Q: A glutamine on one helix of the target, a bacterial phosphoesterase, sits ringed by polar side chains from the starting nanobody. Here are both chains, each numbered sequentially rather than by an antibody scheme.

Target: MKKIGVISDTHLSESGKRGIPERVFDYFRGVDFILHAGDFTSRRAINDLQVIAPVIGVRGNNDPAHLELPRSRRIGVEGVVIGLCHGDRGESLHQKPLGQFAGNNSTAANALSLFQFEDDIDCLIFGHSHNPLVAWHRHNGRQILFLNPGSPTDKRFGPYFGCALLTIEGDRIEPQLWTW

Starting binder: QVQLVESGGGVVQPGRSLRLSCAASGSISSGYYIGWYRQAPGKQRELVASISIGSGSTNYADSVKGRFTISRDNSKNTMYLQMNSLKPEDTAVYYCYAPPAPEGYEYINLDYEYWGQGTQVTVSS

Predicted complex (target, then binder):
Amino acid sequence: MKKIGVISDTHLSESGKRGIPERVFDYFRGVDFILHAGDFTSRRAINDLQVIAPVIGVRGNNDPAHLELPRSRRIGVEGVVIGLCHGDRGESLHQKPLGQFAGNNSTAANALSLFQFEDDIDCLIFGHSHNPLVAWHRHNGRQILFLNPGSPTDKRFGPYFGCALLTIEGDRIEPQLWTW
Amino acid sequence: QVQLVESGGGVVQPGRSLRLSCAASGSISSGYYIGWYRQAPGKQRELVASISIGSGSTNYADSVKGRFTISRDNSKNTMYLQMNSLKPEDTAVYYCYAPPAPEGYEYINLDYEYWGQGTQVTVSS
């Protein structure tokens, strides 16, 4: 069994007063790894989260190249494959990606193809919108979990901050989404 | 696959120094952090120090800043932790950590993330 912290869009500057909220450290207590879906904006979010567990991330649209992050990852954990991307590629900033994922299996299939995950994942983790989301969609006879943890520091115009936890045992995935 | 072999732990008096080594057999990906975590009895595992393979950027726990130094020797595929001015609260099992090398399509398998077996450091008078 693995416990994985899931976080995104932290948008921390090296010298800013805003930091990772204390509740994130409480929620992520004892996790094996932390997945970050991009928009760290500086090394500070990596450094702060590493105190809990190793951090594995992808490059968001606001991340500088010196963070040395790939645009996407496939992550194997026990019997599960997780796709990790930021979600800014292949869609307009003004499109409604949450509606695409939440309400339509055909829309979910298009999103998987757009992010090049269409045939081999059990879970897609993404960010960019700052809107927390947990949704299950059927694709080619498989159930695929779509997870956006939101942002713990910057909810934009949405009502909630967020972060998430995945519990994985064999081929089972259990998401927990915290919003506040 | 990567195997990590730790050495250099032991029992020392407060104020003394130890140097931990972690030798890796295999490829470790650039663009990742490698480092040391520790776990004292009844406590959560915590970061001690990390270093980026690519840039060499370091990160230290506040409790060890100024006393511990992480370094690498790429020619020997070995990472070091120099621990000076040791205190009783530094007593723990120290684990080295290295991420798996990515495969095609930036695939990594976290079942193959490599932790050393741990080396005991005990600081007591």
């Amino acid at each position: 069994m693995k416990k994985i912290g899931v976080i995104s869009d932290t948008h921390l500057s090296e010298s800013g007063k805003r930091g990772i909220p204390e509740r994130v450290f409480d929620y992520f207590r004892g996790v094996d790894f932390i997945l970050h879906a991009g928009d760290f904006t500086s090394r500070r979010a990596i450094n702060d989260l590493q105190v809990i567990a190793p951090v594995i991330g992808v490059r968001g649209n606001n991340d500088p190249a010196h963070l040395e992050l790939p645009r996407s990852r496939r992550i194997g954990v026990e019997g599960v494959v997780i796709g990790l991307c930021h979600g800014d590629r292949g869609e307009s900033l003004h499109q409604k990606p949450l509606g695409q994922f939440a309400g339509n299996n055909s829309t979910a299939a298009n999103a998987l193809s757009l992010f090049q995950f269409e045939d081999d994942i059990d879970c897609l983790i993404f960010g960019h919108s700052h809107n927390p989301l947990v949704a299950w969609h059927r694709h080619n006879g498989r159930q695929i979990l779509f997870l956006n943890p939101g942002s713990p520091t910057d909810k934009r115009f949405g009502p909630y901050f967020g972060c998430a936890l995945l519990t994985i045992e064999g081929d089972r995935i259990e998401p927990q989404l915290w919003t506040w | 696959q990567v195997q990590l072999v730790e050495s250099g732990g032991g029992v020392v008096q407060p104020g003394r120094s130890l140097r931990l080594s972690c030798a890796a057999s295999g490829s470790i990906s650039s663009g990742y952090y490698i480092g040391w975590y520790r776990q004292a009895p009844g406590k959560q595992r915590e970061l001690v120090a990390s270093i980026s393979i690519g840039s060499g950027s370091t990160n230290y726990a506040d409790s060890v800043k100024g006393r511990f130094t992480i370094s690498r020797d790429n020619s020997k595929n070995t990472m070091y932790l120099q621990m000076n001015s040791l205190k009783p609260e530094d007593t723990a099992v120290y684990y080295c950590y290295a991420p798996p090398a990515p495969e095609g399509y930036e695939y990594i398998n976290l079942d193959y993330e490599y932790w050393g077996q741990g080396t005991q450091v005990t600081v007591s008078s």

What kind of evidence is there?

A: Every structure and every verdict on binding comes from a computed model of the interface, not from measurement.

Q: The binder's framework and CDR2 meet that glutamine, Gln50, while CDR3 runs along the target's strand from Arg73 to Val77. Binder Asn59, in CDR2, hydrogen-bonds to target Gln50 and the backbone of Asn47. Would you expect N59T to loosen the hold?

A: No, the predicted hold is about unchanged. Threonine only grazes both residues, and the contacts don't explain why that costs so little. The starting design stays.

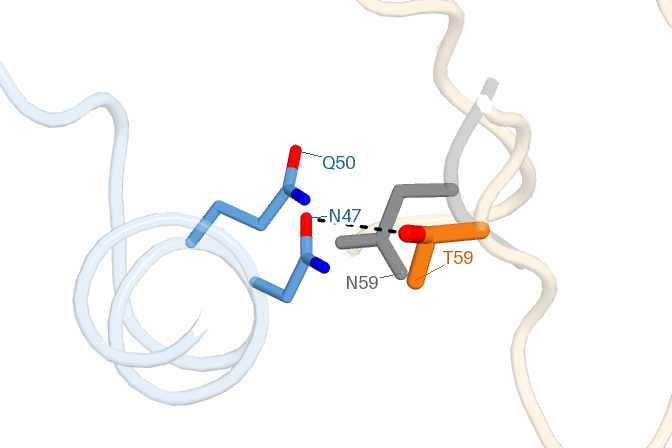
N59T beside target Asn47 and Gln50, with the old side chain gray, the new one orange and target residues blue. These views use one predicted model apiece and draw its polar contacts as dashes; some don't hold up in repeat predictions, and the text doesn't count them.

Q: Ser57 in CDR2 rests against target Arg43, while Pro102 in CDR3 has no steady contact. Do S57W and P102N together make the binder stickier?

A: Yes, stickier in the model, and this becomes the best design so far. Tryptophan also lies against Arg43, and the asparagine brushes target Arg73. A broad ring may suit arginine's flat, charged end, but neither swap can be credited alone.

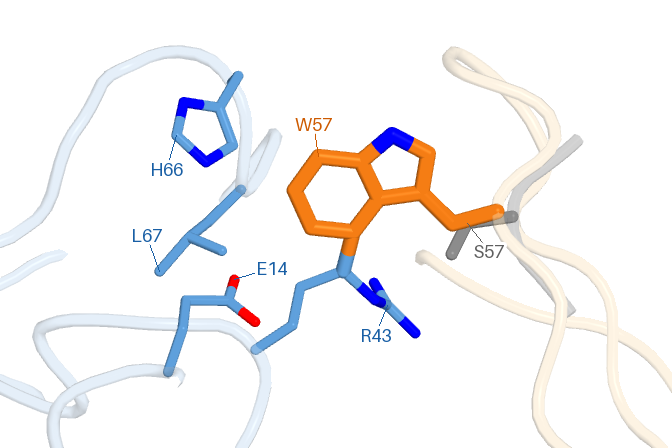
S57W near target Arg43, His66 and Leu67.

Q: Assume N59H is added, replacing the amide that bonds to target Asn47 and Gln50. Is binding predicted to drop?

A: Yes, it drops. Histidine leans on Asn47 without either hydrogen bond, probably because its ring places the polar atoms differently.

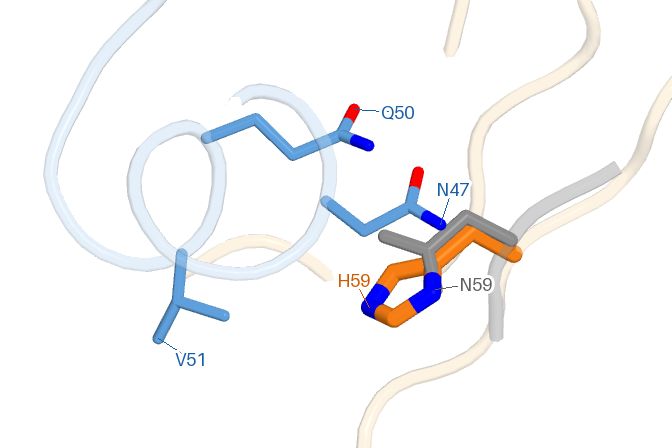
N59H with target Asn47, Gln50 and Val51.

Q: Leu110 in CDR3 nestles against target Phe33, Ile75 and Val77, and pairs backbones with Gly76. Does the L110P variant hold on more tightly?

A: Seemingly not; its predicted grip loosens. Proline keeps only Phe33, and binder Glu106 loses its backbone bond to target Arg74. Proline has no backbone NH to donate, so it likely disrupts the pairing along this strand.

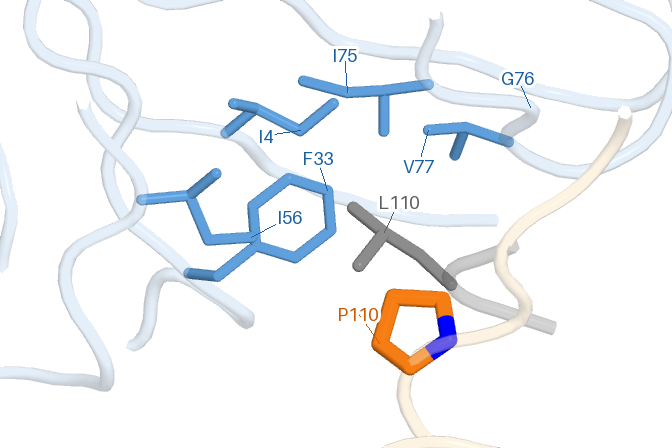
L110P among target Phe33, Ile75, Gly76 and Val77.

Q: Is N59Y, which puts a large aromatic where the binder meets target Asn47 and Gln50, harmful or helpful?

A: Very harmful, by prediction. Tyrosine gives up both partners and settles against target Val51. It seems too bulky for this polar spot.

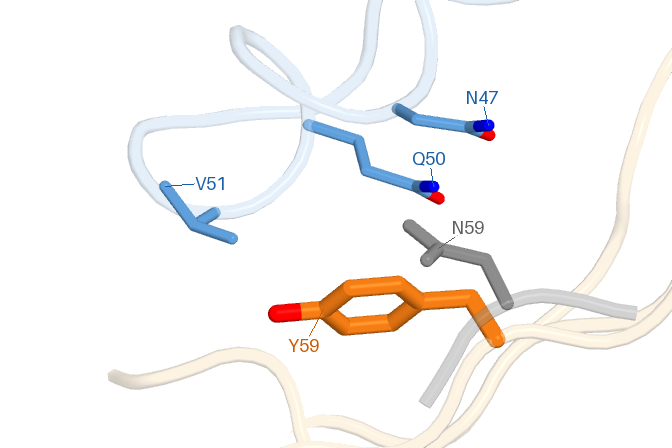
N59Y with target Asn47, Gln50 and Val51.

Q: Gly54 in CDR2 just skims target Glu68. Can G54M be regarded as beneficial?

A: No, it is predicted to be inconsequential and isn't kept. Methionine lies against Glu68 and binder Ser55 gains hydrogen bonds to it, but binder Glu106 stops packing against target Arg73. The gains and loss may cancel.

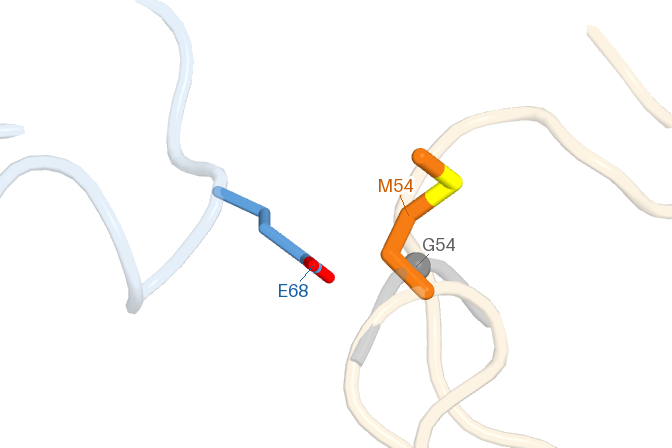
G54M beside target Glu68.

Q: Would you expect N59S, a shorter side chain facing target Asn47 and Gln50, to loosen the hold?

A: Yes, it loosens in the model. Serine hardly reaches either, and binder Tyr33 slips away from Gln50. Threonine's similar loss of contact was tolerated in the starting design, so missing hydrogen bonds cannot be the whole explanation.

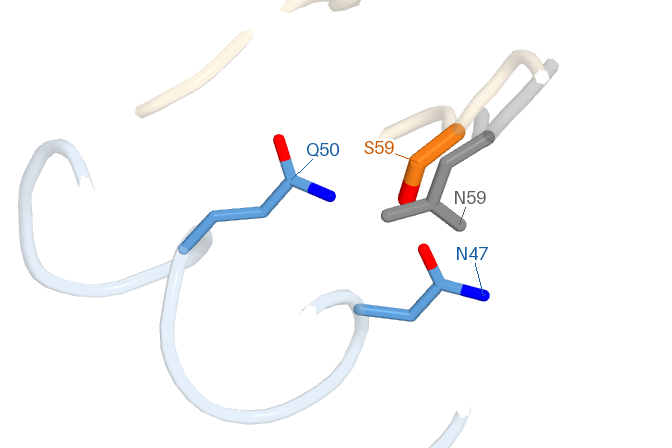
N59S with target Asn47 and Gln50.

Q: Ser50 in CDR2 hydrogen-bonds to target Gln50, as Asn59 does. Does S50T with N59T make the binder stickier?

A: No, less sticky by prediction. Binder Thr50 keeps its bond and presses on Gln50, while Thr59 bonds only to target Asn47. N59T was neutral on a different background, so the blame cannot be pinned on S50T.

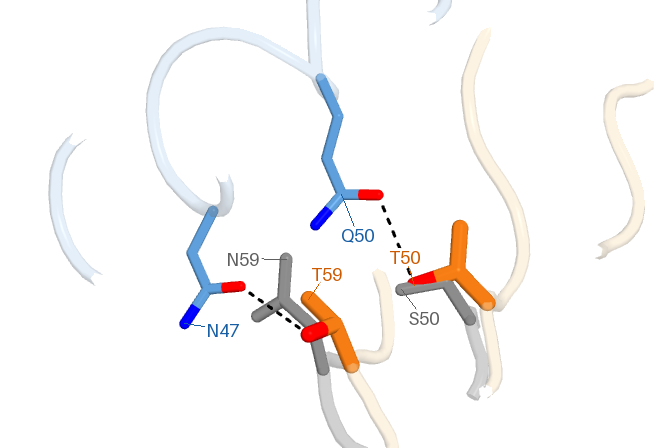
S50T and N59T with target Asn47 and Gln50.

Q: Tyr33 in CDR1 lies against target Gln50 and hydrogen-bonds to the backbone of Val55. Assume Y33L is introduced. Is binding predicted to drop?

A: Yes, predicted to drop. Leucine makes only glancing contact with target Ile46 and Gln50, presumably for want of tyrosine's reach and hydroxyl.

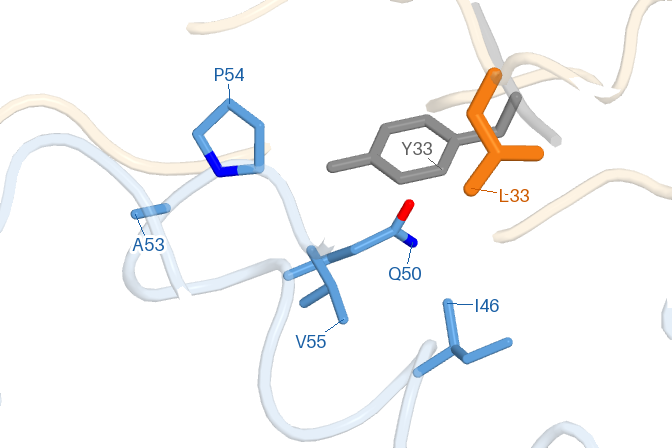
Y33L near target Ile46, Gln50 and Val55.

Q: N59Q lengthens the side chain that bonds to target Asn47 and Gln50. Does this variant hold on more tightly?

A: Seemingly not; the modelled grip loosens. Glutamine touches Asn47 but makes neither hydrogen bond. The extra carbon probably carries its amide out of position.

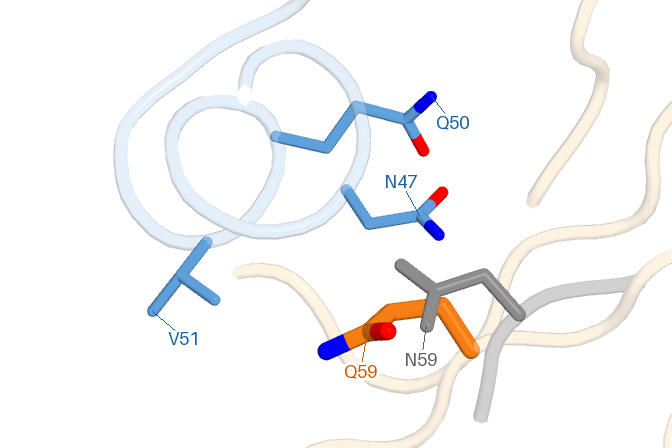
N59Q with target Asn47, Gln50 and Val51.

Q: Gly104 in CDR3 has no lasting contact with the target. Is G104S harmful or helpful?

A: Helpful, the model says, and it joins S57W and P102N in the best design so far. Serine makes no steady contact either, so the effect looks indirect, perhaps through a less flexible loop. Binder Tyr105 now meets target Pro70, binder Ser55 gains a bond to Glu68, and binder Tyr33 shifts from Val55 toward Ile46.

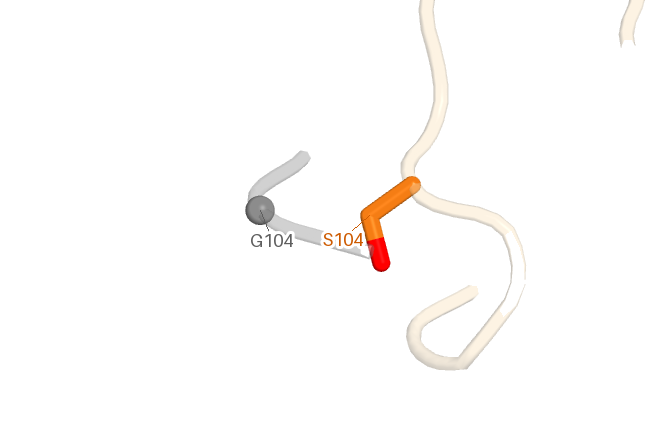
G104S, with the old binder laid onto the new pose and no target residue close enough to draw.

Q: Binder Tyr33 now bonds to target Arg43 and rests on Ile46 and Gln50, while Asn59 retains its usual partners. Can Y33A with N59H be regarded as beneficial?

A: No, it is predicted to be strongly detrimental. Alanine scarcely reaches Gln50, and histidine again merely leans on target Asn47. Both swaps remove hydrogen bonds to the same helix, so both may contribute.

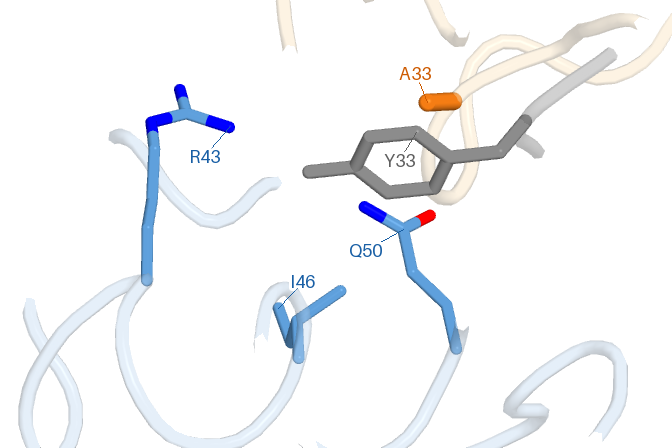
Y33A with target Arg43, Ile46 and Gln50.

Q: Would you expect L110I, at the binder's contact with target Phe33, Ile75, Gly76 and Val77, to loosen the hold?

A: Yes, the predicted hold loosens, although isoleucine keeps all those partners and the backbone pairing. Binder Tyr114 does lose touch with Phe33. Branching closer to the backbone may fit less well, but the contacts offer little explanation.

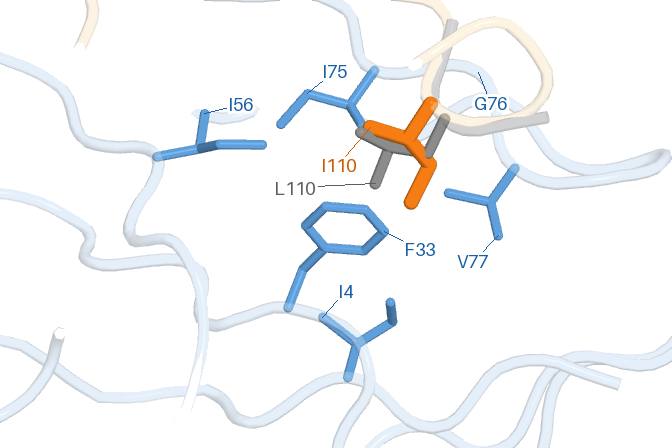
L110I among target Phe33, Ile75, Gly76 and Val77.

Q: Ser55 in CDR2 hydrogen-bonds to target Glu68, and Tyr97 at the base of CDR3 covers target Phe33 and Pro54. Do S55W and Y97M make the binder stickier?

A: No, far less sticky in the model. Tryptophan still bonds to Glu68 and adds target His66, but methionine keeps only Pro54. Binder Tyr37 and Gln44 also lose contact with target Pro54 and Arg29, respectively. Uncovering the hydrophobic patch is a plausible cause, though neither swap is isolated.

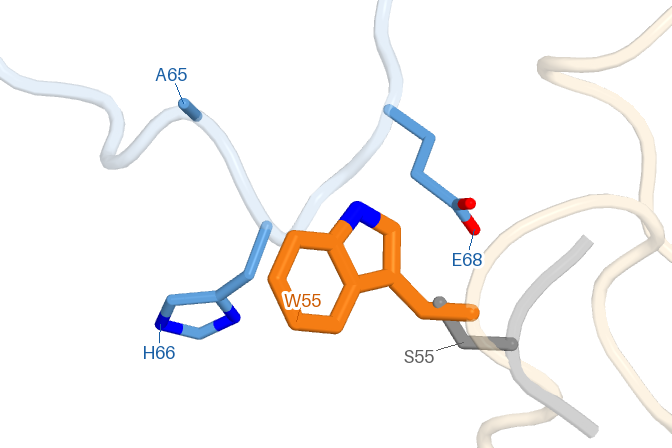
S55W near target Ala65, His66 and Glu68.

Q: Assume Y33N replaces the binder ring that meets target Arg43, Ile46 and Gln50. Is binding predicted to drop?

A: Yes, and steeply. Asparagine only brushes those residues, and binder Asn59 loses its bond to Gln50. As with leucine and alanine, a smaller side chain apparently cannot span the gap.

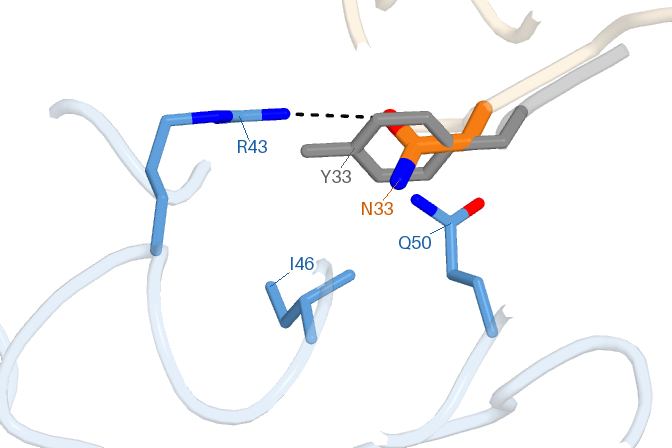
Y33N with target Arg43, Ile46 and Gln50.

Q: Gly31 in CDR1 lightly touches target Glu68 and Arg73. Does the G31D variant hold on more tightly?

A: Seemingly not; its computed grip loosens despite a new salt bridge to Arg73. The contacts don't account for that. Repulsion from Glu68 or the loss of glycine's flexibility might outweigh the gain.

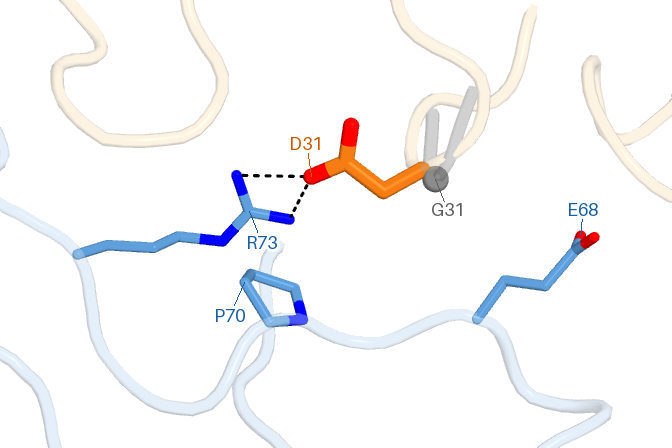
G31D with target Glu68, Pro70 and Arg73.

Q: Pro99 in CDR3 makes no consistent contact. Is P99F harmful or helpful?

A: Helpful, by prediction, so it is carried into the best design so far. Phenylalanine settles against target Phe33, Pro54 and Ile56, likely shielding this hydrophobic patch from water. Binder Leu110 also reaches Ile56, and the backbone of binder Ala101 bonds to target Arg73.

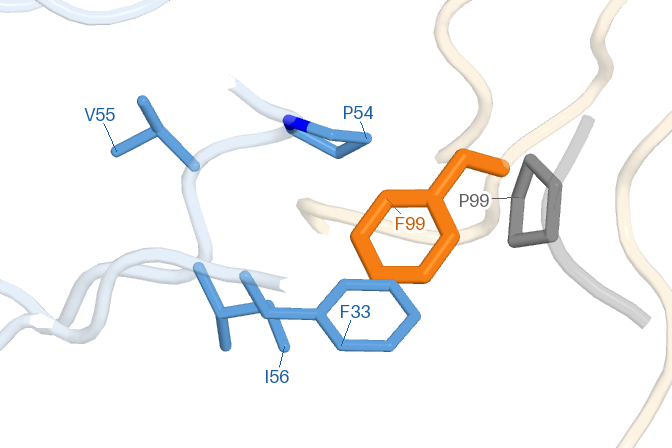
P99F with target Phe33, Pro54, Val55 and Ile56.

Q: F99Y adds a hydroxyl to that ring against target Phe33, Pro54 and Ile56. Can it be regarded as beneficial?

A: No, the prediction is sharply detrimental. Tyrosine keeps only Pro54, while binder Ser50 and Asn59 lose their bonds to target Gln50 and the Asn47 backbone, respectively. The hydroxyl probably finds no room or partner in the patch and shifts the binder.

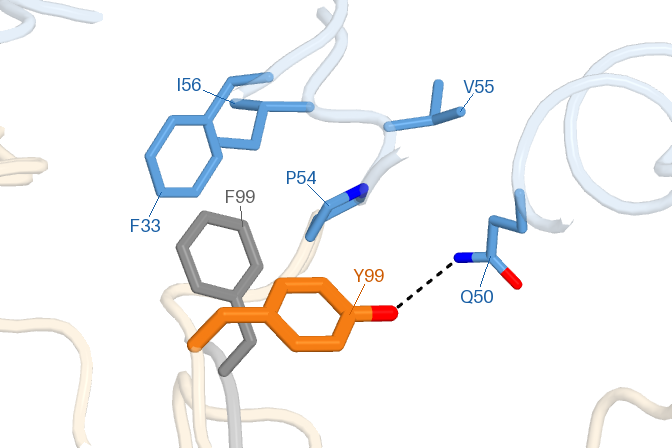
F99Y with target Phe33, Gln50, Pro54 and Ile56.

Q: Which design is best overall?

A: The one carrying S57W, P99F, P102N and G104S. It is predicted to bind far better than the start, with a confidently modelled interface.

Final binder: QVQLVESGGGVVQPGRSLRLSCAASGSISSGYYIGWYRQAPGKQRELVASISIGSGWTNYADSVKGRFTISRDNSKNTMYLQMNSLKPEDTAVYYCYAFPANESYEYINLDYEYWGQGTQVTVSS

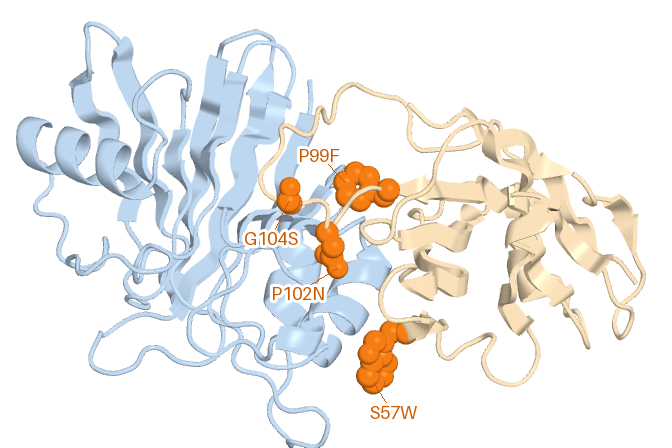
The final complex, with the target pale blue, the binder pale orange and the changed side chains as orange spheres.

Q: What does this target want from a binder?

A: The predictions favor nonpolar cover for its patch around Phe33, Pro54, Ile56, Ile75 and Val77, supplied by phenylalanine at binder position 99 and leucine at 110. They also favor backbone pairing from binder Ile108 and Leu110 to the target strand at Arg74 and Gly76.

At the helix, they favor well-placed hydrogen bonds to target Gln50 from binder Tyr37, Ser50 and Asn59, with Asn59 also holding Asn47. Binder Ser104 is worth keeping, as is the pair of Trp57, against target Arg43, and Asn102. Binder Tyr33 outperforms its smaller replacements, although it has no steady contact in the final model.

The predictions argue against a hydroxyl on the ring at binder position 99, proline or isoleucine at 110, larger side chains or serine at 59, and aspartate at 31, even with the salt bridge it brings.